# Shaping a minibinder against a Burkholderia phage tail assembly protein

The starting design was a 91-residue helical minibinder that lay with its first and third helices against a phage tail assembly protein from Burkholderia.

Target sequence, possibly one domain of the protein: MALIDGVSVKLGARDFVIPPLNFKLLQTLAEPLAVVNKGGSFVSDPETRAAFVAVITACVQRNYPEVTNDDMLDLLDVSNAQAAMLALLGVSGYEAKPNGKGAAQVGESAGTASTTT

Starting binder: SKKEEAKLFKGIIIFVSLQLNVLRPTVKQKMKERPKDKKVIAARKRWKKSAKKLKRLAKKKIKSPSSDKKMEIGLEMLMEARELFNVVMNA

Co-folded model of the target and the binder:
């Protein structure tokens, strides 16, 4: 099974290679991307949380089509959702980033990086 | 089709906007911490240039150009935003 090149992200106990957004996803994810861009907290705002999950799930499904939205709800938490979104944003384009922890914090407006859960 | 290209263009603009918005706090914090660092100053300048270009494209200042020209500019911005992401994070 050949995976599309992308950034390696650990979610829970599982590693995923998250490929860049393709043109289809840029087209179909425009609305959830717009919700994320409004800057609401994915911790306290259900609409923003749903948008985070939708964007991450769609990208993961490029390599793991069996992964459902519900599966991603089990895997994503306050400690990893911001990092997953940042990795996804940094890999999109035409060149995959190595998994090297060079990513900076995603913006504070996303309500991220709280510990616990 | 023209409908599908319009949806793609909208998606590109929103995604580039998101990338710039995510980068803004990092640029601001690095300028606060190292205001004389040449790499930080250059990263901020590139970020501002991209933000201005996006505003012009989104304000339909480029409405006069054909739809193909708008798409070309949008795709160019998508590639530039990814490079900008690397420049800011490594500054």
């Amino acid at each position: 099974m050949a995976l599309i090149d992308g950034v390696s992200v650990k979610l829970g106990a599982r590693d995923f290679v998250i490929p860049p957004l393709n043109f289809k996803l840029l087209q179909t994810l425009a609305e959830p991307l717009a919700v994320v861009n409004k800057g609401g907290s994915f911790v306290s705002d259900p609409e923003t949380r749903a948008a985070f999950v939708a964007v991450i799930t769609a990208c993961v499904q490029r390599n793991y089509p069996e992964v459902t939205n519900d599966d991603m709800l089990d895997l994503l938490d306050v400690s990893n959702a911001q990092a997953a979104m940042l990795a996804l944003l940094g890999v999109s384009g035409y060149e995959a980033k190595p998994n090297g922890k060079g990513a900076a914090q995603v913006g504070e407006s996303a309500g991220t990086a709280s510990t616990t859960t | 089709s023209k409908k599908e290209e319009a949806k793609l263009f909208k998606g590109i603009i929103i995604f580039v906007s998101l990338q710039l918005n995510v980068l803004r706090p990092t640029v601001k914090q690095k300028m606060k911490e190292r205001p004389k660092d040449k790499k930080v100053i250059a990263a901020r300048k590139r970020w501002k240039k991209s933000a201005k270009k996006l505003k012009r494209l989104a304000k339909k200042k480029i409405k006069s150009p054909s739809s193909d020209k708008k798409m070309e500019i949008g795709l160019e911005m998508l590639m530039e935003a990814r490079e900008l992401f690397n420049v800011v994070m490594n500054a």

On binder helix 1, I14, F15, L18 and V22 covered a largely hydrophobic surface that included target L26, L33, V36 and L89. Binder S17 and N21 hydrogen-bonded to target N37, and binder Q19 to the backbone of target L89. Binder K7 rested on target Q27, and binder L8 on target F23. From helix 3, L75 also met target F23, while binder R82 and F85 lay along target G90 to G93.

Nothing was measured in a laboratory: the structures were predicted, and each effect was judged from the computed quality of the interface. Each design was made from, and compared with, the best so far, called the reference. Mutated positions always belong to the binder, and target residues are marked as such.

## 1. F85->Q

The ring of F85, on helix 3, lay against target G90. What F85->Q did to predicted binding was weaken it. The glutamine only grazed target G90, the binder shifted, and its K7 left target Q27. Glycine leaves the backbone exposed, and a flat ring probably covered that surface better than a flexible amide could. The starting design remained the reference.

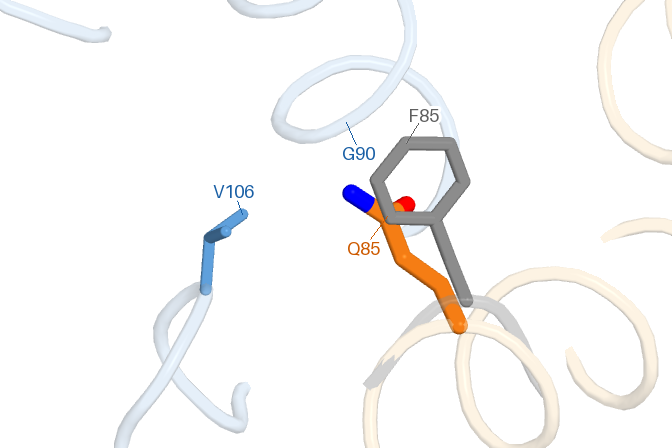
F85->Q with the old binder laid onto the new pose, showing the old side chain in gray, the new in orange, and target G90 and V106 in blue. Dashes in these pictures mark polar contacts in a single prediction; the text follows the consensus of the predictions, so the two can differ.

## 2. Q19->F + L78->W + M89->V

Q19 hydrogen-bonded to the backbone of target L89. On helix 3, L78 brushed target L26 and M89 had no regular partner. Note on this trio: predicted binding went down sharply. No reliable pose emerged, so contacts could not explain the loss, although two new aromatic rings may have crowded the interface.

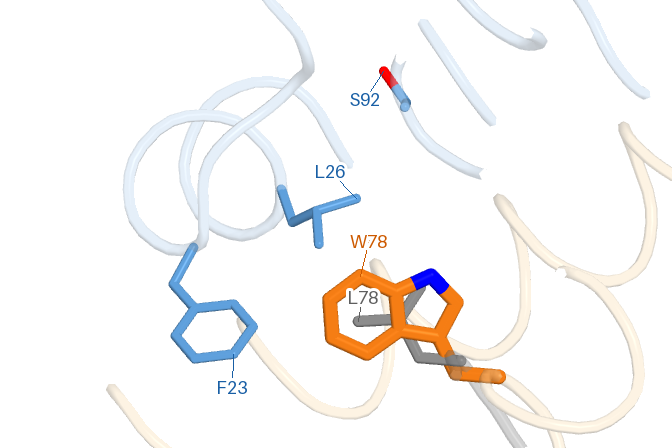
L78->W beside target F23, L26 and S92.

## 3. S17->K + T26->L + M79->F + F85->N

S17 hydrogen-bonded to target N37, T26 skimmed target Q105, M79 made no lasting contact, and F85 covered target G90. This combination was a loss for modelled binding.

K17 leaned on target N37 without the hydrogen bond, L26 and F79 found no partners, and binder F15 left target L33 as the pose moved. N85 gained a hydrogen bond to the backbone of target G90 and binder L8 reached target L26, but these gains apparently did not repay the losses.

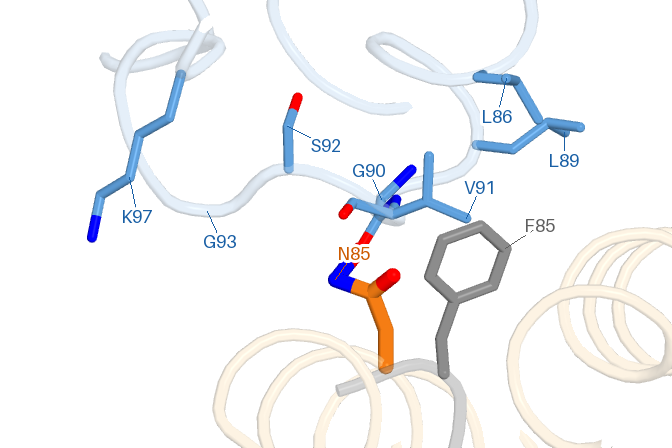
F85->N with target L86, L89 and G90 to G93.

## 4. I14->N + S17->H + L75->H + M89->W

I14 sat on target A30, L33 and A34, S17 bonded to target N37, L75 met target F23, and M89 had no steady contact. What these mutations did to computed binding was weaken it.

In the shifted pose, N14 hydrogen-bonded to the backbone of target A30, and W89 reached target L86. However, H17 scarcely met target N37, H75 lost target F23, and binder F15 lost target L33. New polar bonds may have been poor compensation, since polar groups must shed water to form them.

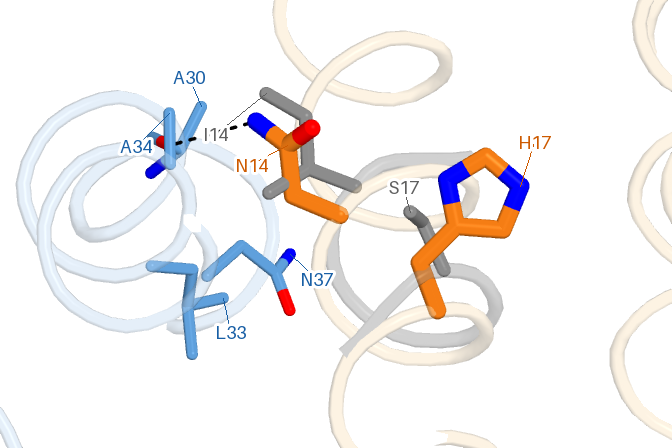
I14->N + S17->H against target A30, L33, A34 and N37.

## 5. E4->Q + L8->F + G11->W + M89->L

Early in helix 1, E4 grazed target Q27, L8 rested on target F23, and G11 lay just within reach of target L26 and A30. M89 had no settled partner. Note on this set: expected binding fell steeply. The binder could not be placed with confidence. Glycine lets helices approach closely, so tryptophan at position 11 may have wedged them apart, though its effect was not isolated.

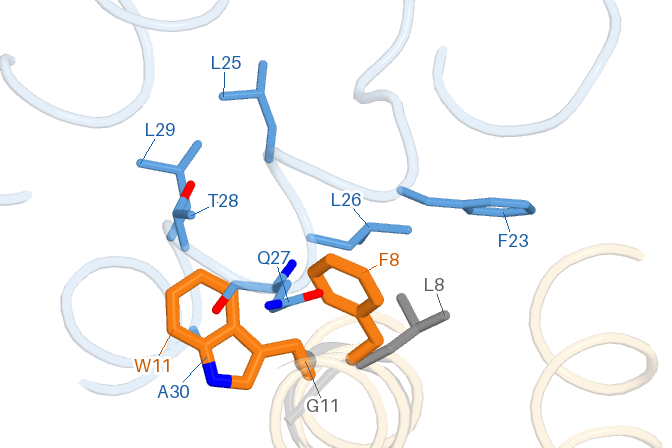
G11->W + L8->F, laid onto the earlier design's pose, near target F23, L26, Q27 and A30.

## 6. K7->R + L8->E + S17->E + L75->F

K7 touched target Q27, L8 and L75 shared target F23, and S17 bonded to target N37. These mutations were a large loss for predicted binding. There was no dependable pose to inspect. One plausible cost was putting a charged glutamate where leucine had covered the ring of target F23.

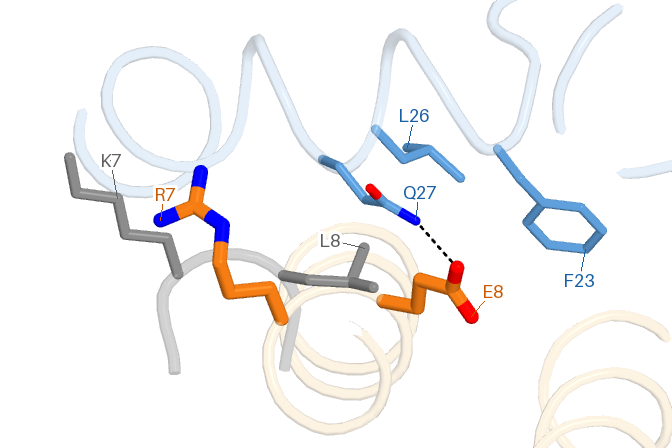
L8->E + K7->R beside target F23, L26 and Q27.

## 7. L8->G + G11->E + L18->A + P25->I

Along helix 1, L8 met target F23, and L18 nestled among target V36, N37 and L89. G11 lightly touched target L26 and A30, as P25 did target E108. What this set did to modelled binding was weaken it greatly. The pose became uncertain. Trimming both leucines likely removed hydrophobic surface, while E11 added charge where there may have been little room.

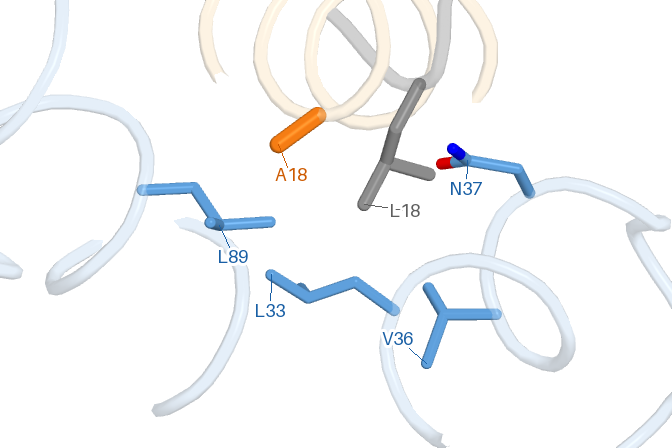
L18->A among target L33, V36, N37 and L89.

## 8. K7->G + Q19->D + R82->G

K7 lay on target Q27, Q19 bonded to the backbone of target L89, and R82 stretched over target loop residues S92 and G93. Note on these mutations: computed binding went far down. No trustworthy complex was predicted. The glycines removed side-chain contacts and may have loosened their helices, and aspartate may have been costly to bury.

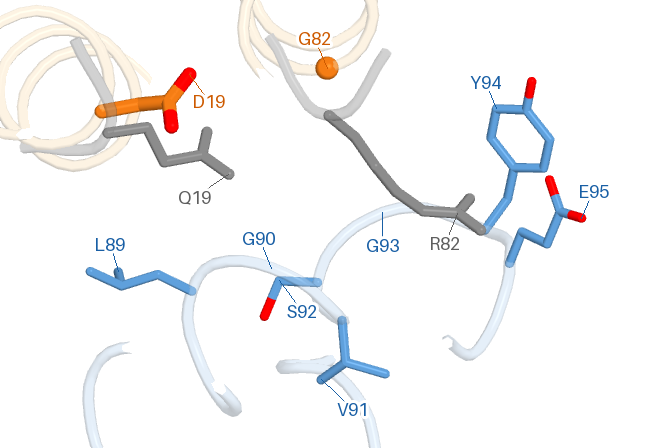
R82->G + Q19->D, laid onto the earlier design's pose, with target L89 to E95.

## 9. K7->N + F15->Y + L18->H + N21->D

F15 fitted among target L21, L26, L33 and L89, and L18 against target V36, N37 and L89. K7 met target Q27, and N21 bonded to target N37. The combination was a heavy loss for expected binding. It left no reliable pose. Adding a hydroxyl and an imidazole to a leucine-rich patch was a likely penalty, but no single mutation could be blamed.

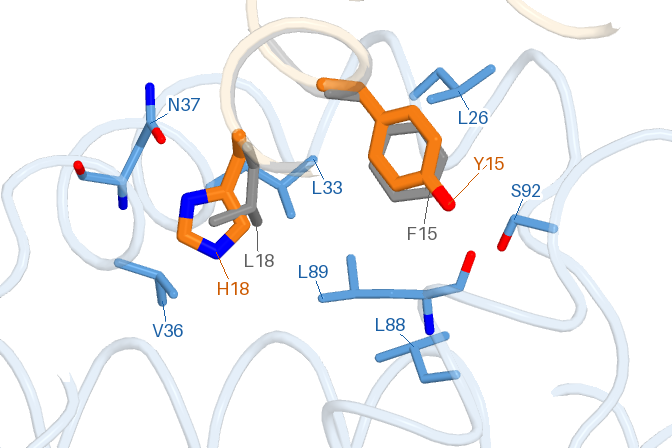
F15->Y + L18->H, laid onto the earlier design's pose, near target L26, L33, V36, N37 and L89.

## 10. K7->L + L8->S + L75->I + R82->Y

K7 contacted target Q27, L8 and L75 target F23, and R82 target S92 and G93. What these mutations did to predicted binding was weaken it severely. Placement was again uncertain. As in design 6, both partners of target F23 had changed, and small, polar serine may have left that ring poorly covered.

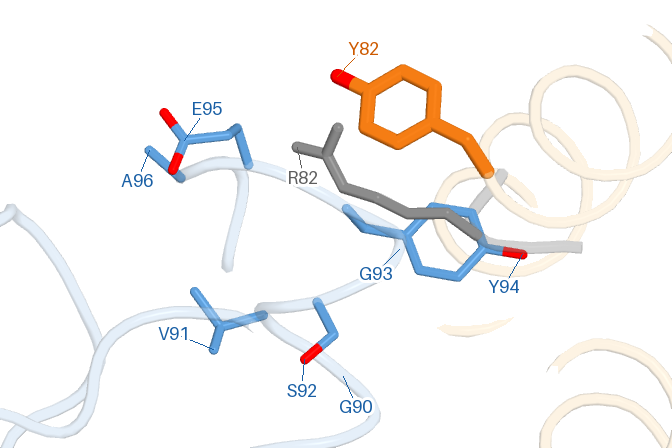
R82->Y alongside target G90 to A96.

## 11. T26->I + A58->K + M79->E

T26 skimmed target Q105, while A58 on helix 2 and M79 on helix 3 had no regular target contact. Note on this trio: modelled binding went up.

I26 and K58 made no steady contact, and E79 only brushed target G93. The pose shifted, however, bringing binder L8 onto target L26 and binder Q19 against target L89. The mutated residues' own contacts did not explain the gain, which may have come indirectly from better seating. This design became the reference.

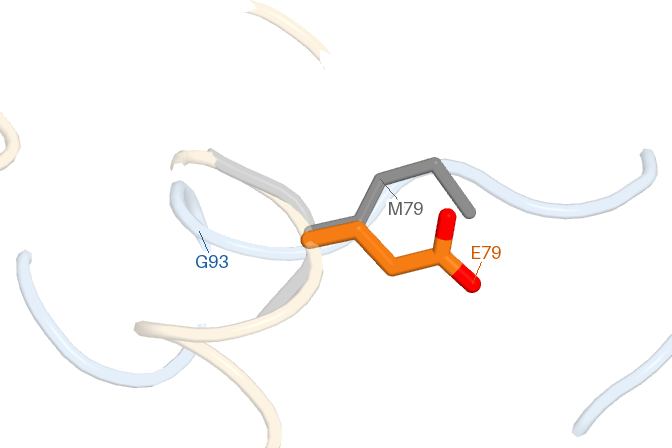
M79->E near target G93, with the old binder laid onto the new pose.

## 12. L8->V + I12->E + E79->T

L8 now lay against target F23, L26 and Q27. I12 grazed target L26, and E79 target G93. This set was a large loss for computed binding. No convincing pose remained. Valine is shorter than leucine and less suited to a helix, and E12 brought charge toward a target leucine, so either could have disturbed this hydrophobic patch.

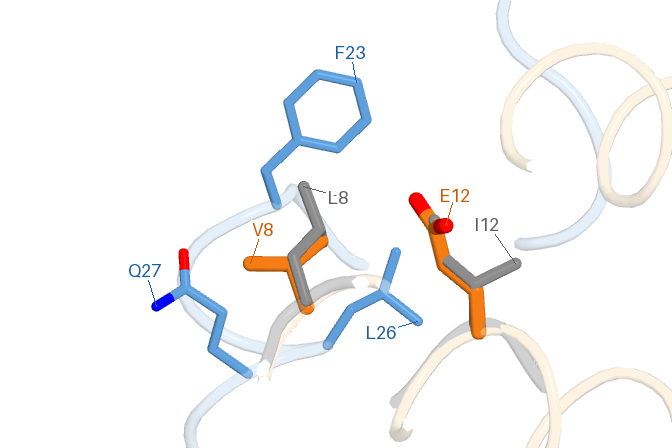
L8->V + I12->E, laid onto the earlier design's pose, with target F23, L26 and Q27.

## 13. K7->S + S17->Q + R82->H

K7 rested on target Q27, S17 bonded to target N37, and R82 lay on target G93 and Y94. What the three did to expected binding was weaken it.

The pose moved, with S7 still on target Q27. Q17 touched target N37 without a hydrogen bond, and H82 made only glancing contacts around target G93. Serine's short reach probably suited the bond from position 17, whereas arginine's length may have helped position 82 reach the loop.

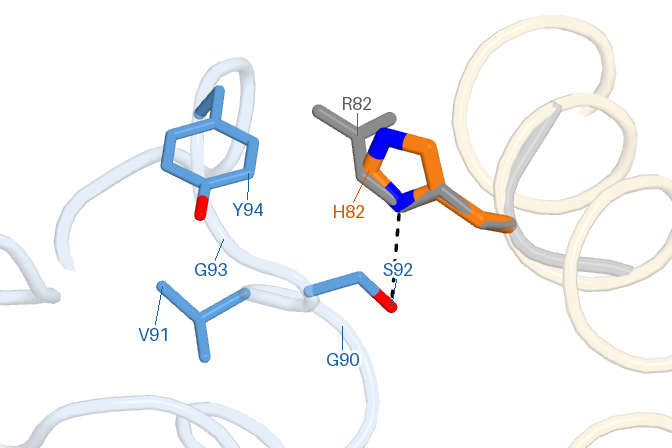
R82->H beside target G90 to Y94, with the old binder laid onto the new pose.

## 14. K7->Q

K7, near the start of helix 1, leaned on target Q27. Note on K7->Q: predicted binding went up.

Q7 kept that contact and added hydrogen bonds to the backbone of target Q27 and to target E31. In the adjusted pose, binder K10 also formed a salt bridge with target E31. The gain belonged to this single mutation, probably because its amide helped organize a polar network beside the hydrophobic patch. This design became the reference.

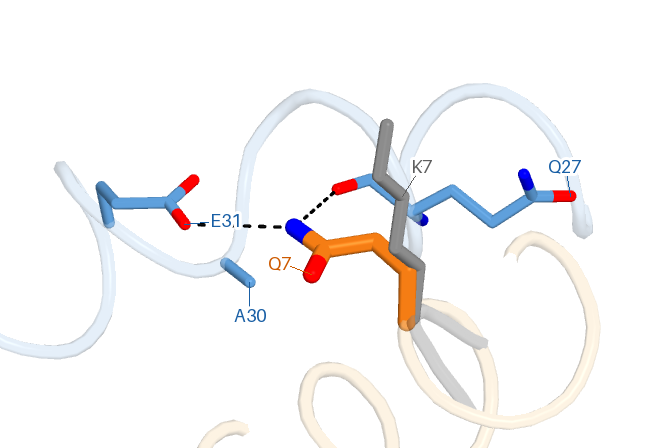
K7->Q with target Q27, A30 and E31, the old binder laid onto the new pose.

## 15. L18->V + N21->D + Q29->F

L18 contacted target V36, N37 and L89, N21 bonded to target N37, and Q29, farther along helix 1, had no steady partner. The trio was a loss for modelled binding.

V18 kept the same neighbours and F29 found none. D21 lost the bond to target N37, and binder Q7 lost its bond to target E31, although binder R82 gained target V91. The missing hydrogen bonds were a plausible cause: unlike asparagine, a charged aspartate side chain cannot donate one.

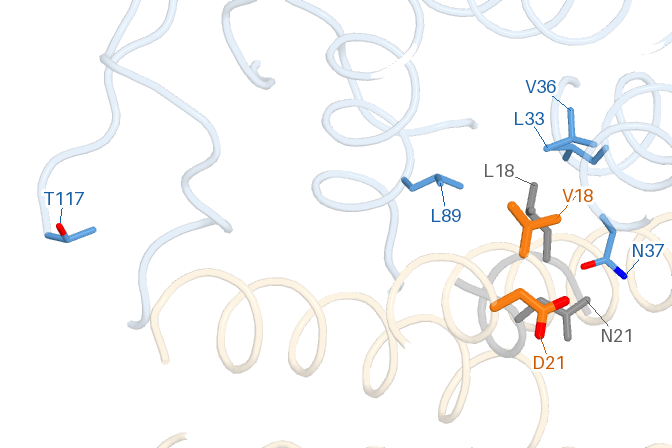
L18->V + N21->D near target L33, V36, N37 and L89.

## 16. Q19->T + P25->G + W47->R + K61->L

Q19 lay against target L89 and bonded to its backbone, and P25 touched target A113. W47 and K61, on helix 2, had no lasting target contact. What these mutations did to computed binding was strengthen it.

T19 only grazed target L89, and G25 target T116. As the binder resettled, its E4 met target Q27, its K10 met target A30, and its L18 backbone bonded to target N37. Binder Q7 lost its bond to the target Q27 backbone, and binder F15 left target L33. The new seating may have outweighed these losses, but no one mutation could be credited. All four entered the reference.

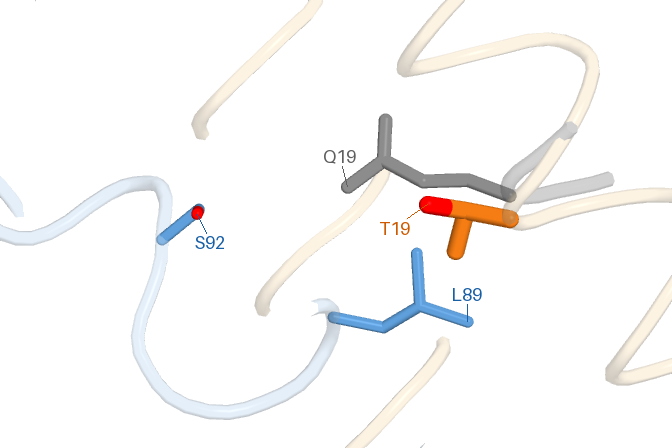
Q19->T beside target L89 and S92.

## 17. G11->I + N21->L + N86->T

G11 lightly touched target L26, A30 and L33, N21 bonded to target N37, and N86 on helix 3 had no regular partner. Note on this set: expected binding dropped sharply. No reliable pose was found. Leucine's side chain could not replace the hydrogen bond, and branched isoleucine may have been too bulky at position 11.

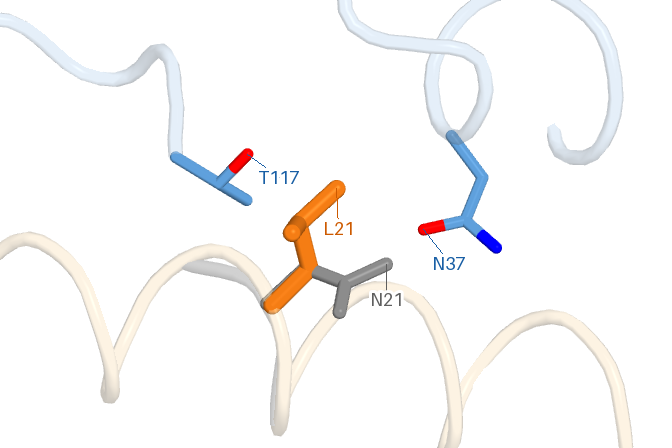
N21->L, laid onto the earlier design's pose, with target N37 and T117.

## 18. G11->Y + S17->H + R82->A

G11 faced target L26, A30 and L33, S17 bonded to target N37, and R82 lay on target G93 and bonded to its backbone. These mutations were a major loss for predicted binding. The complex was too uncertain to read. Crowding by tyrosine and disruption of the hydrogen bonds from positions 17 and 82 were reasonable suspects.

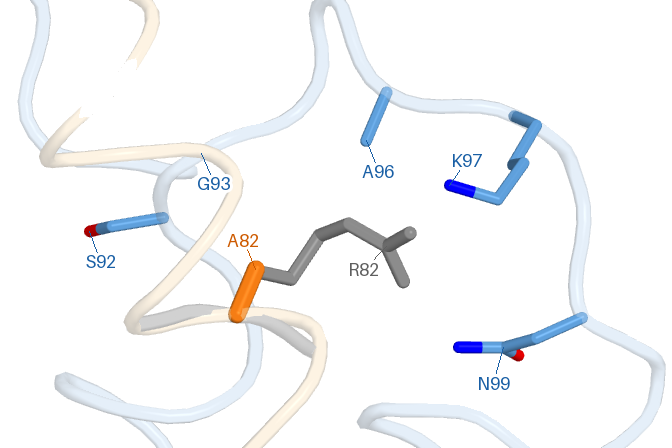
R82->A, laid onto the earlier design's pose, near target S92, G93 and A96.

## The final design and what the target wanted

Design 16 was the best overall, with a confidently modelled interface and far better predicted binding than the start. It carried K7->Q + Q19->T + P25->G + T26->I + W47->R + A58->K + K61->L + M79->E.

Final binder: SKKEEAQLFKGIIIFVSLTLNVLRGIVKQKMKERPKDKKVIAARKRRKKSAKKLKRLKKKLIKSPSSDKKMEIGLEMLEEARELFNVVMNA

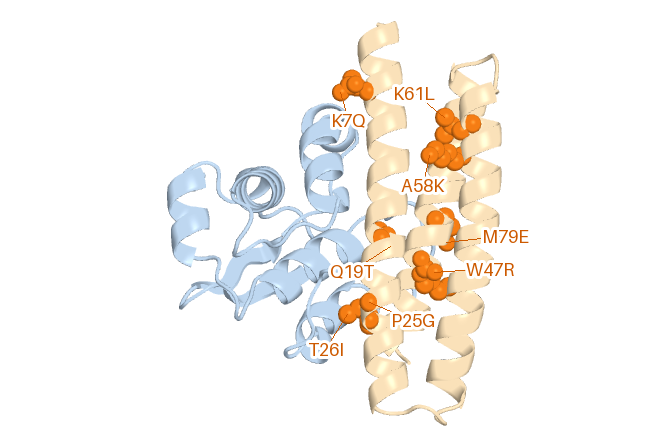
The final complex, with the target in pale blue, the binder in pale orange, and side chains that differ from the start as orange spheres.

The predictions favored a hydrophobic stripe on binder helix 1, with aliphatic I14, L18 and V22 and aromatic F15 covering the surface formed by target L26, L33, V36, M85 and L89. They favored leucines at binder positions 8 and 75 against target F23. On helix 3, they preferred an aromatic ring at 85 over target G90 and a long arginine at 82 reaching target G93.

Around that core, they favored well-matched polar groups: binder S17 and N21 for target N37, binder Q7 for target Q27 and E31, and positively charged binder K10 for target E31. The original hydrogen bond from binder position 19 was dispensable.

The predictions disfavored designs that enlarged binder G11, replaced L8, shortened the hydrophobic stripe's side chains or made them polar, or exchanged the partners of target N37. Only positions 7 and 85 were tested alone, so the other preferences were inferred from grouped mutations. Together they pointed to a close-fitting hydrophobic face, with hydrogen bonds at its rim and no added bulk or charge in its middle.